The target is a bAvd-like domain-containing protein from unclassified Elusimicrobiota, and the binder is a 63-residue minibinder. Every structure here is a computed model, and every binding effect is a computational prediction, not a measurement.

Target sequence: MLKDLVLFQKCYDLLKWLHGLLAKYPKSERFVLAQKTENAALELIEAVIVANAALEKTPALGRANLALEKLRVWVRLGFELRYASLRQYEHAARRLDELGRLLGGWQRRFAKSAAGKDSRSADGGTR

Starting binder: QEDPEIIFKLFKKIARRLKYNYGSRDILKDFLRMMKPFFKAHGLEDLLDEFEDFFEEEFFEDD

Modelled complex:
């Protein structure tokens, strides 16, 4: 199992869900909004894979966060254009927020390890 | 939700993009290693050999 299998799984689940959603967009959007949205989801997964493999993870984690921002924009536009329902948009938004929290936690954990610190504070907390 | 055809299609897209964007055999090998437990966890072990063959032929065959 991969160390970051949970994050990869959630990114993949979102991609699979989006694949189904985007297939229902108008055919005129197949190579425009639908393709841009799918590409952003693929960029996210690629960045997670690269971050897992790389010794220096900051560049790939940055790319993953950028991909999340792209997804927020494209998914919102799909909702604004009436291609996705409010429920579908809210579902996607919750998934993206969760992924953002997971990526943020990973980035903070890596930064602490790279700095050679055991813990940021006496909290000893979950991150 | 566990449609084997869709899963296989999406994983092939990921593999092709990793090769195109990074061109690293190490990243592709690490991705393949990462996929094995994923396929097992989803009950798709029957597809694992097929995907490994696709991977080896498409991305790792050098003469």
């Amino acid at each position: 199992m991969l160390k970051d299998l949970v994050l990869f799984q959630k990114c993949y689940d979102l991609l699979k869900w989006l694949h189904g959603l985007l297939a229902k967009y108008p055919k005129s959007e197949r190579f425009v909004l639908a393709q841009k949205t799918e590409n952003a989801a693929l960029e996210l997964i690629e960045a997670v894979i690269v971050a897992n493999a790389a010794l220096e993870k900051t560049p790939a984690l940055g790319r993953a966060n950028l991909a999340l921002e792209k997804l927020r924009v494209w998914v919102r536009l799909g909702f604004e254009l009436r291609y996705a329902s409010l429920r579908q948009y809210e579902h996607a938004a919750r998934r993206l927020d969760e992924l953002g929290r997971l990526l943020g936690g990973w980035q903070r954990r890596f930064a602490k390890s790279a700095a050679g610190k055991d813990s940021r504070s006496a909290d000893g907390g979950t991150r | 939700q566990e449609d084997p055809e869709i899963i296989f299609k999406l994983f092939k897209k990921i593999a092709r993009r990793l090769k195109y964007n990074y061109g690293s055999r190490d990243i592709l090998k690490d991705f393949l290693r990462m996929m094995k437990p994923f396929f097992k966890a989803h009950g798709l072990e029957d597809l694992l050999d097929e995907f490994e063959d696709f991977f080896e032929e498409e991305f790792f065959e050098d003469d």

The starting design lays its first two helices against a helical face of the target. From the binder's helix 1, Leu10 and Phe11 sit on the target's Tyr12, Ile14 meets Ile45, and Leu18 reaches Ile49. From helix 2, Phe31 and Met34 cover the target's Phe8 and Ile49, while Phe38 rests on Tyr12. Charge pairs frame this greasy centre: binder Glu2 with target Lys16, Lys13 with Glu38, and Arg17 with Glu46. The binder's Tyr22 also hydrogen-bonds to the target's Arg63. Each mutant below is compared with the working design, meaning the best one so far.

Problem: True or false: relative to the starting design, Ile6Leu/Arg17Ser would favor binding to the target. Both positions are in helix 1. Ile6 only grazes the target's Lys16 and His19, while Arg17 lies on Leu42 and pairs with Glu46.

Solution: True, by prediction; the mutant becomes the working design. Leu6 now rests properly on Lys16 and His19, and Ser17 swaps the salt bridge for a hydrogen bond to Glu46. The better-seated Leu6 may be the source of the gain, but the two substitutions arrive together.

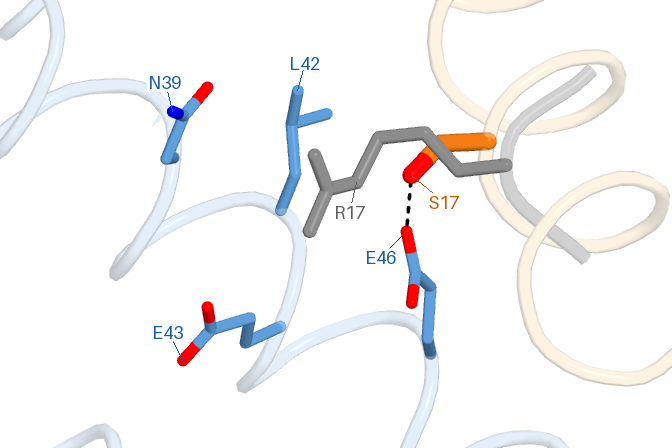
Arg17Ser in the binder, with the old side chain in gray, the new one in orange and the target's Asn39, Leu42, Glu43 and Glu46 in blue. Here and below, any dashes link polar atoms that lie close in one sampled model; the text goes by what most predictions agree on, which may be fewer bonds.

Problem: Does the Leu10Tyr mutant gain or lose affinity for the target compared with the working design? Leu10, in the middle of helix 1, touches the target's Tyr12, Leu15, Lys16 and His19.

Solution: It is predicted to lose affinity, and the working design stands. Tyr10 picks up hydrogen bonds to His19 and Glu38 but gives up Tyr12 and Lys16, and neighbouring Leu6 loses Lys16 as well. The new polar contacts probably don't repay the lost nonpolar packing.

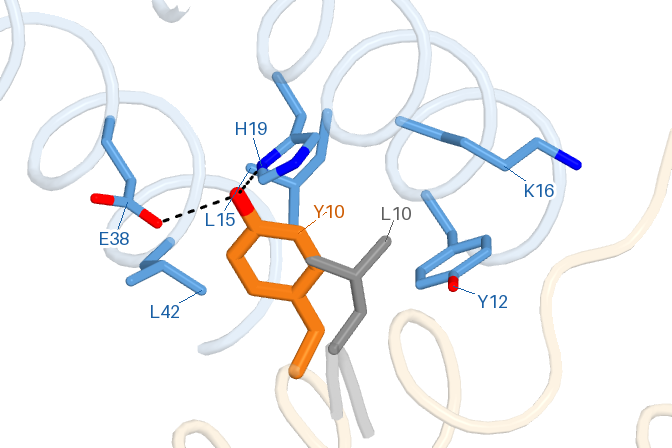
Leu10Tyr in the binder, shown with the target's Tyr12, Leu15, Lys16, His19, Glu38 and Leu42.

Problem: Thinking about Met34Leu/Phe38Ala for helix 2. Worth it? Met34 covers the target's Phe8 and Asn52, and Phe38 covers Phe8, Gln9 and Tyr12.

Solution: Probably not; binding is predicted to fall sharply, so neither substitution is kept. The model offers no trustworthy placement for this mutant, so there are no new contacts to read. Removing a whole aromatic ring at 38 is a plausible cause, though the pair can't be separated here.

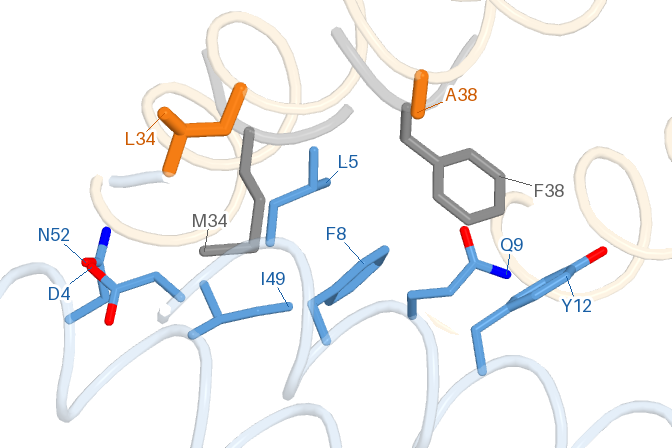
Met34Leu/Phe38Ala laid onto the earlier design's pose, with the target's Asp4, Leu5, Phe8, Gln9, Tyr12, Ile49 and Asn52.

Problem: Could Lys13Ile/Asp30Lys boost the binder's avidity for the target? Lys13 in helix 1 forms a salt bridge with the target's Glu38. Asp30 in helix 2 sits against the small Ala53.

Solution: No, binding is predicted to stay level, and the working design is unchanged. Ile13 trades the salt bridge for packing on the target's Leu42, and Lys30 still lies on Ala53. At 13, a nonpolar contact may roughly offset the lost charge pair.

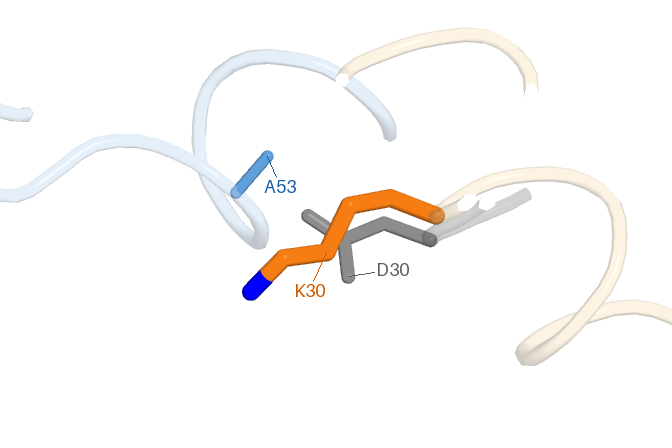
Asp30Lys in the binder, next to the target's Ala53.

Problem: True or false: putting arginine back with Ser17Arg would favor binding relative to the working design. Ser17 currently hydrogen-bonds to the target's Glu46.

Solution: False; binding is predicted to be about the same, and Ser17 stays. Arg17 regains its salt bridge with Glu46 and its packing on Leu42, which perhaps just balances the hydrogen bond it replaces. It also suggests that the first mutant's gain owed more to Leu6 than to Ser17.

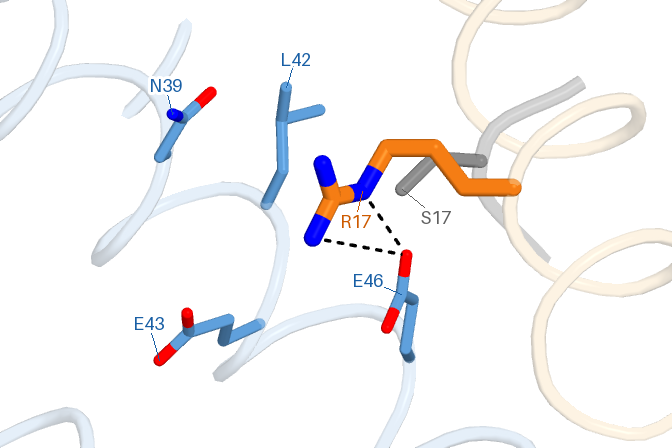
Ser17Arg in the binder, with the target's Asn39, Leu42, Glu43 and Glu46.

Problem: Explain whether the Phe38Trp mutant gains or loses affinity compared with the working design. Phe38, in helix 2, packs against the target's Phe8, Gln9 and Tyr12.

Solution: It gains affinity, by prediction, and Trp38 is carried forward. The new side chain keeps all three neighbours, adds Leu5, and hydrogen-bonds to Gln9. A larger aromatic surface that also carries a polar group likely suits this mixed patch.

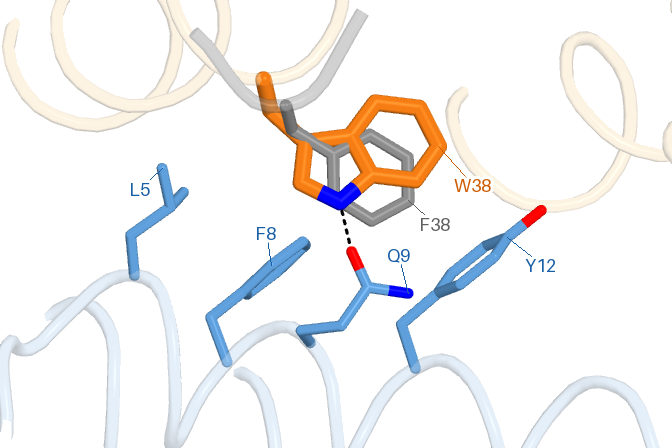
Phe38Trp in the binder, with the target's Leu5, Phe8, Gln9 and Tyr12.

Problem: With Trp38 in place, thinking about Leu10Tyr again. Worth it? Leu10 still touches the target's Tyr12, Leu15, Lys16 and His19.

Solution: Probably not; a large drop in binding is predicted, and Leu10 stays. Tyr10 again bonds to His19 and Glu38 and again leaves Tyr12 and Lys16. This time the binder's Lys9, Lys13 and Ile14 each lose a contact too, so the bulkier, more polar ring seems to disturb its neighbours.

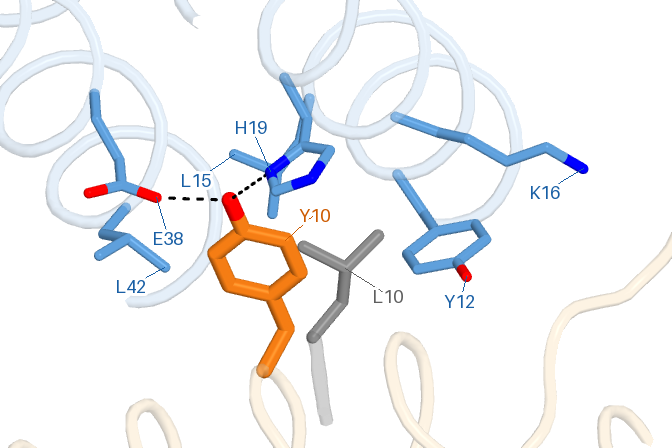
Leu10Tyr in the Trp38 background, with the target's Tyr12, Leu15, Lys16, His19, Glu38 and Leu42.

Problem: Could Asp30Asn strengthen the binder's hold on the target? Asp30 rests on the target's Ala53.

Solution: No, binding is expected to stay level, and Asp30 remains. Asn30 keeps Ala53 and adds a hydrogen bond to the target's Asn52. That extra bond is probably worth little at a position that seems to contribute little.

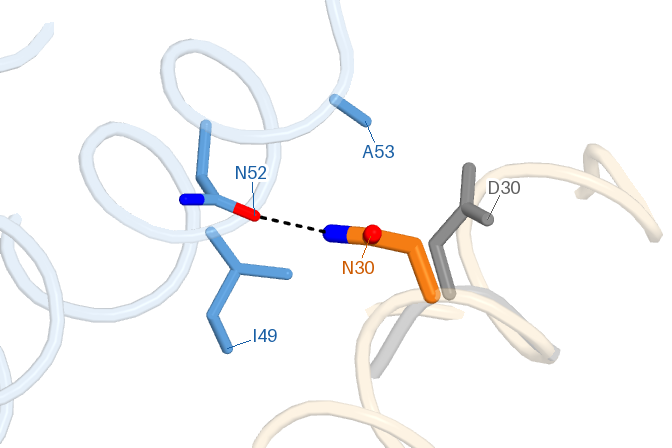
Asp30Asn in the binder, with the target's Ile49, Asn52 and Ala53.

Problem: True or false: relative to the working design, Ile7Ser would favor binding to the target. Ile7, in helix 1, makes only light contact with the target's Tyr12.

Solution: False; it is predicted to disfavor binding, so Ile7 stays. Ser7 does form a hydrogen bond to Tyr12, while the binder's Met34 loses its contact with Asn52. Giving up nonpolar surface may cost more than the new bond returns in this background.

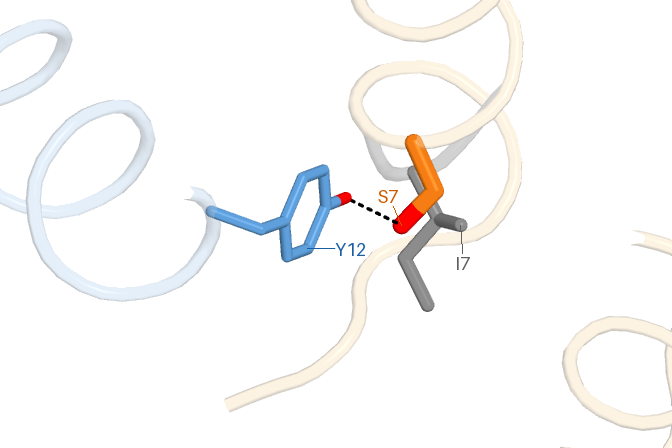
Ile7Ser in the binder, beside the target's Tyr12.

Problem: Does an Ile7Ser/Leu48Tyr mutant gain or lose affinity compared with the working design? Ile7 still only brushes the target's Tyr12, and Leu48, in helix 3, has no steady target contact.

Solution: It gains affinity, by prediction, and both substitutions are carried forward. Ser7 again hydrogen-bonds to Tyr12, and the binder's Lys13 now also reaches Leu42. Tyr48 has no steady contact with the target. Since Ile7Ser alone looked worse, the gain seems to depend on having Tyr48 present, but the contacts don't show how.

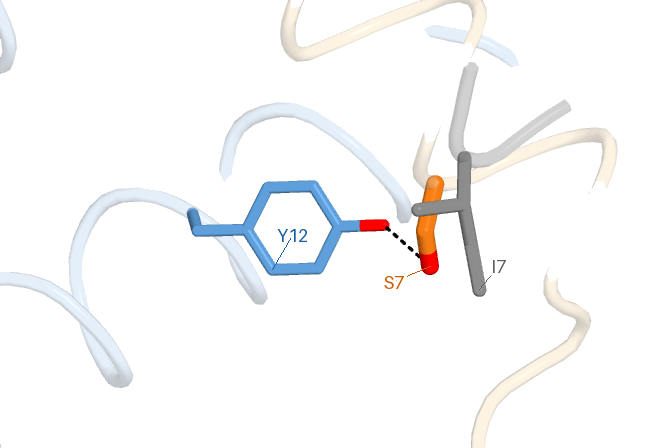
Ile7Ser from the Ile7Ser/Leu48Tyr mutant, beside the target's Tyr12.

Problem: Thinking about Lys13Ile/His42Glu for the binder. Worth it? Lys13 pairs with the target's Glu38 and packs on Leu42, while His42, in helix 2, just grazes Gln9.

Solution: Probably not; binding is predicted to fall a long way, and neither is kept. Ile13 holds on to Leu42 without the salt bridge, and Glu42 has no steady contact. Lys13Ile came out level earlier alongside Asp30Lys, so suspicion falls on the new negative charge at 42, without proof.

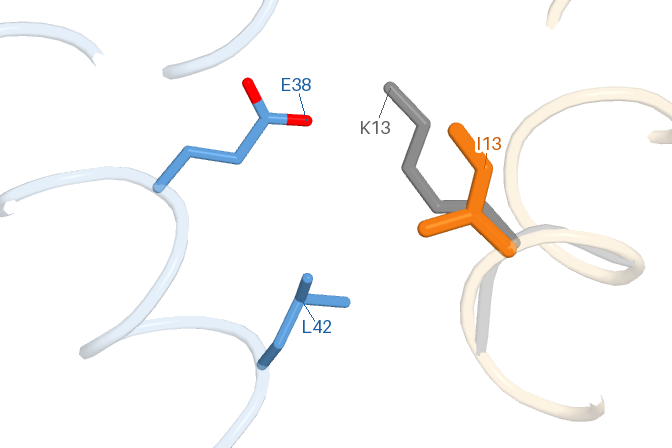
Lys13Ile from the Lys13Ile/His42Glu mutant, with the target's Glu38 and Leu42.

Problem: Could Lys13Ile/Asp30Ser raise the binder's affinity for the target? Lys13 has its salt bridge to Glu38 and its packing on Leu42; Asp30 lies against Ala53.

Solution: No, binding is predicted to hold level, and the working design is unchanged. Ile13 keeps only Leu42, and the small Ser30 makes just light contact with Asn52 and Ala53. Both positions again look tolerant, perhaps because neither the salt bridge nor the Ala53 contact matters much to the prediction.

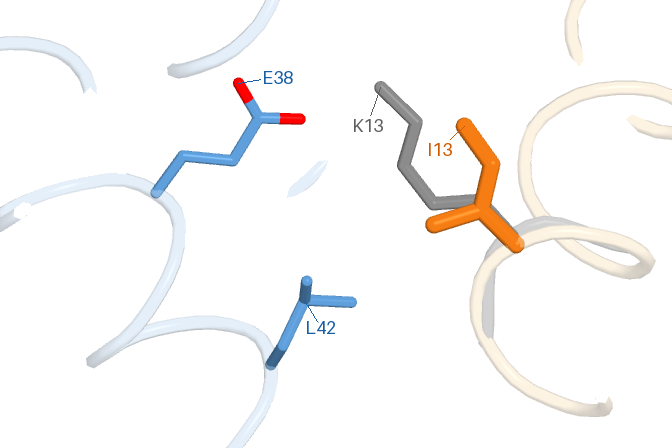
Lys13Ile from the Lys13Ile/Asp30Ser mutant, with the target's Glu38 and Leu42.

Problem: True or false: Ser17Arg/Trp38Ala would favor binding relative to the working design. Ser17 hydrogen-bonds to the target's Glu46, and Trp38 covers Leu5, Phe8, Gln9 and Tyr12 with a hydrogen bond to Gln9.

Solution: False; it is predicted to disfavor binding strongly, and both are dropped. Arg17 makes its salt bridge with Glu46, but Ala38 scarcely reaches Leu5 and Phe8. Ser17Arg alone was level earlier, so the lost aromatic ring is the likelier cause.

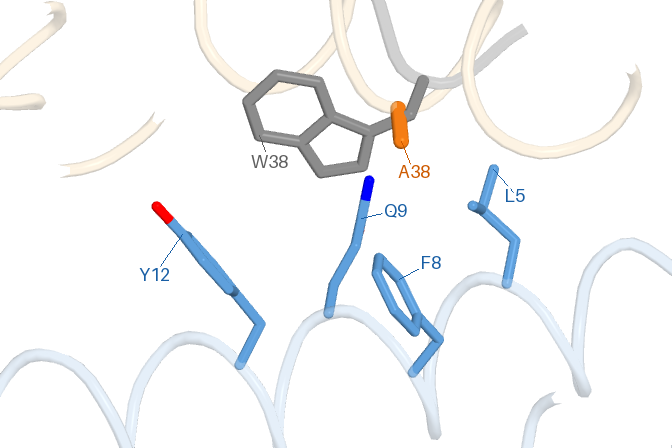
Trp38Ala in the binder, with the target's Leu5, Phe8, Gln9 and Tyr12.

Problem: Explain whether the Leu6Ala/Phe31Leu mutant gains or loses affinity compared with the working design. Leu6 packs on the target's Lys16, and Phe31, in helix 2, on Phe8 and Ile49.

Solution: It is predicted to lose a great deal of affinity, so Leu6 and Phe31 stay. Ala6 no longer holds the target, while Leu31 keeps both of its partners. Trp38 also loses Leu5 and its bond to Gln9. Less nonpolar bulk at both positions is a reasonable explanation, but their shares are unknown.

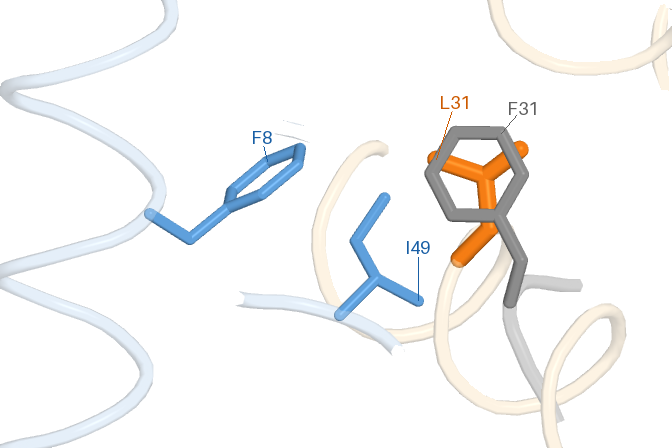
Phe31Leu in the binder, with the target's Phe8 and Ile49.

Problem: Thinking about Glu2Ala/Leu6Ile at the start of the binder. Worth it? Glu2 forms a salt bridge with the target's Lys16, though it also sits near the like-charged Asp13. Leu6 packs on Lys16.

Solution: Probably not; a large fall in binding is predicted, and neither is kept. Ala2 scarcely meets Lys16, and Ile6 has no steady contact. The lost charge pair and the lost packing may both loosen the hold on Lys16, and this mutant can't say which matters more.

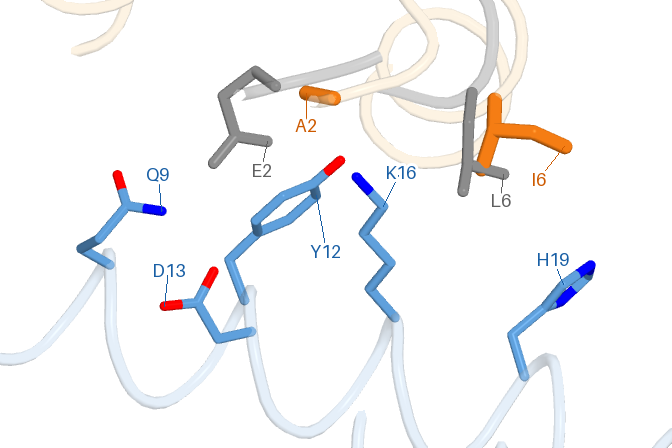
Glu2Ala/Leu6Ile in the binder, with the target's Gln9, Tyr12, Asp13, Lys16 and His19.

Problem: Could Ser17Lys/Asp30Asn improve the binder's grip on the target? Ser17 hydrogen-bonds to Glu46, and Asp30 packs on Ala53.

Solution: No, the mutant is predicted to bind less well, and the working design stands. Lys17 lies along Leu42 and Glu46 but forms no clear salt bridge, and Asn30 keeps Ala53. Asp30Asn was level by itself earlier, so Lys17, which loses the hydrogen bond, is the likelier culprit.

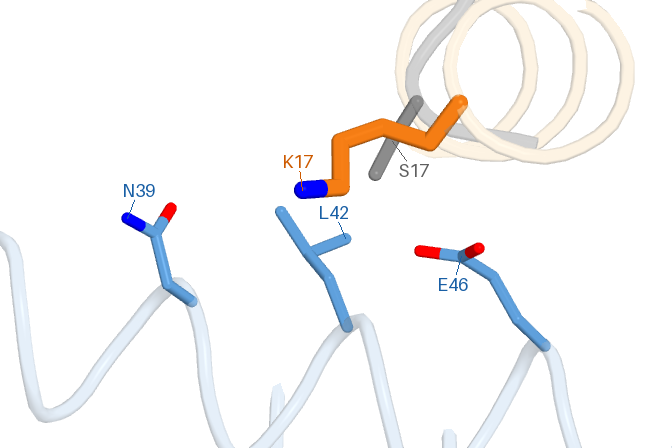
Ser17Lys in the binder, with the target's Asn39, Leu42 and Glu46.

Problem: True or false: relative to the working design, Leu18Lys/Trp38Tyr would favor binding. Leu18, in helix 1, packs on the target's Glu46 and Ile49; Trp38 has its four neighbours and its bond to Gln9.

Solution: False; binding is predicted to drop steeply, and both are dropped. The model gives no reliable placement, so new contacts can't be described. A charged side chain in place of greasy Leu18 may hurt, as may the smaller ring at 38, but the two aren't separated.

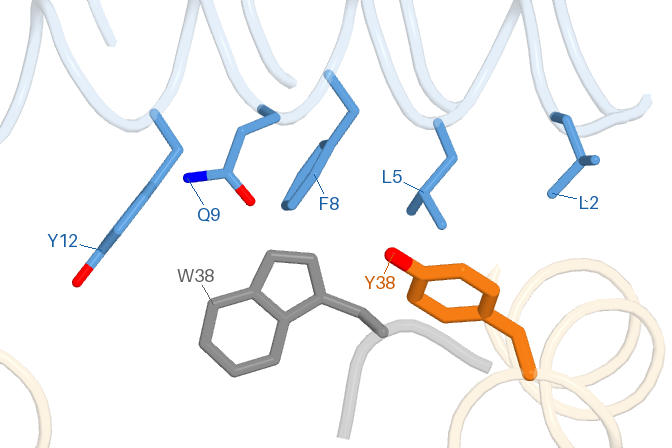
Trp38Tyr laid onto the earlier design's pose, with the target's Leu2, Leu5, Phe8, Gln9 and Tyr12.

Problem: Does the His42Glu mutant, now on its own, gain or lose affinity compared with the working design? His42 makes only a light contact with the target's Gln9.

Solution: It is predicted to lose much of its affinity, and His42 stays. Glu42 grazes Gln9 just as lightly, Leu6 gains His19, and Lys13 loses Leu42. These small shifts don't explain so large a drop; the added negative charge is the obvious suspect, no more than that.

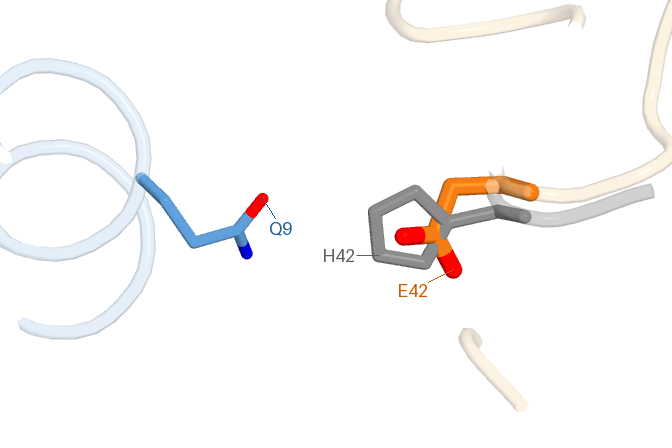
His42Glu in the binder, beside the target's Gln9.

The best design overall is therefore the Ile7Ser/Leu48Tyr mutant, which also carries Ile6Leu, Arg17Ser and Phe38Trp. It is predicted to bind far better than the starting design.

Final binder: QEDPELSFKLFKKIARSLKYNYGSRDILKDFLRMMKPWFKAHGLEDLYDEFEDFFEEEFFEDD

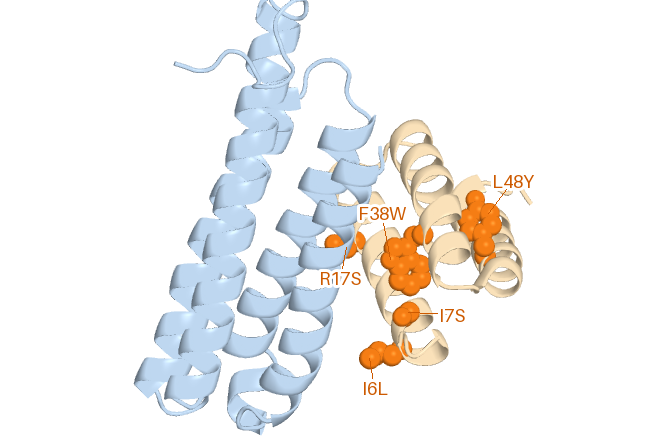
The whole final complex, with the target in pale blue, the binder in pale orange and the side chains that differ from the start as orange spheres.

What does this target want from a binder? The predictions favor a nonpolar core with a broad aromatic at its edge. Position 38 is the clearest case: Trp beats Phe against Leu5, Phe8, Gln9 and Tyr12, and both mutants with Ala there fall far, though each carried a second substitution. Position 10 wants Leu; Tyr is worse both times, despite its new hydrogen bonds. Leu also looks best at 6, over Lys16, although every test there came with a partner. Leu18, Phe31 and Met34 are best kept nonpolar, on thinner evidence, since each was changed only in company.

Around that core, position 17 needs a partner for the target's Glu46: Ser and Arg look equal, and Lys seems poorer. Glu2 is worth keeping for Lys16, with the same caution about paired changes. Positions 13 and 30 look forgiving, so they offer room for other needs but little expected gain. Ser7 is favored only together with Tyr48, a reminder that a residue's effect can depend on one that doesn't touch the target. Above all, the predictions advise against shrinking the aromatic at 38, putting a polar ring at 10, or placing a negative charge at 42.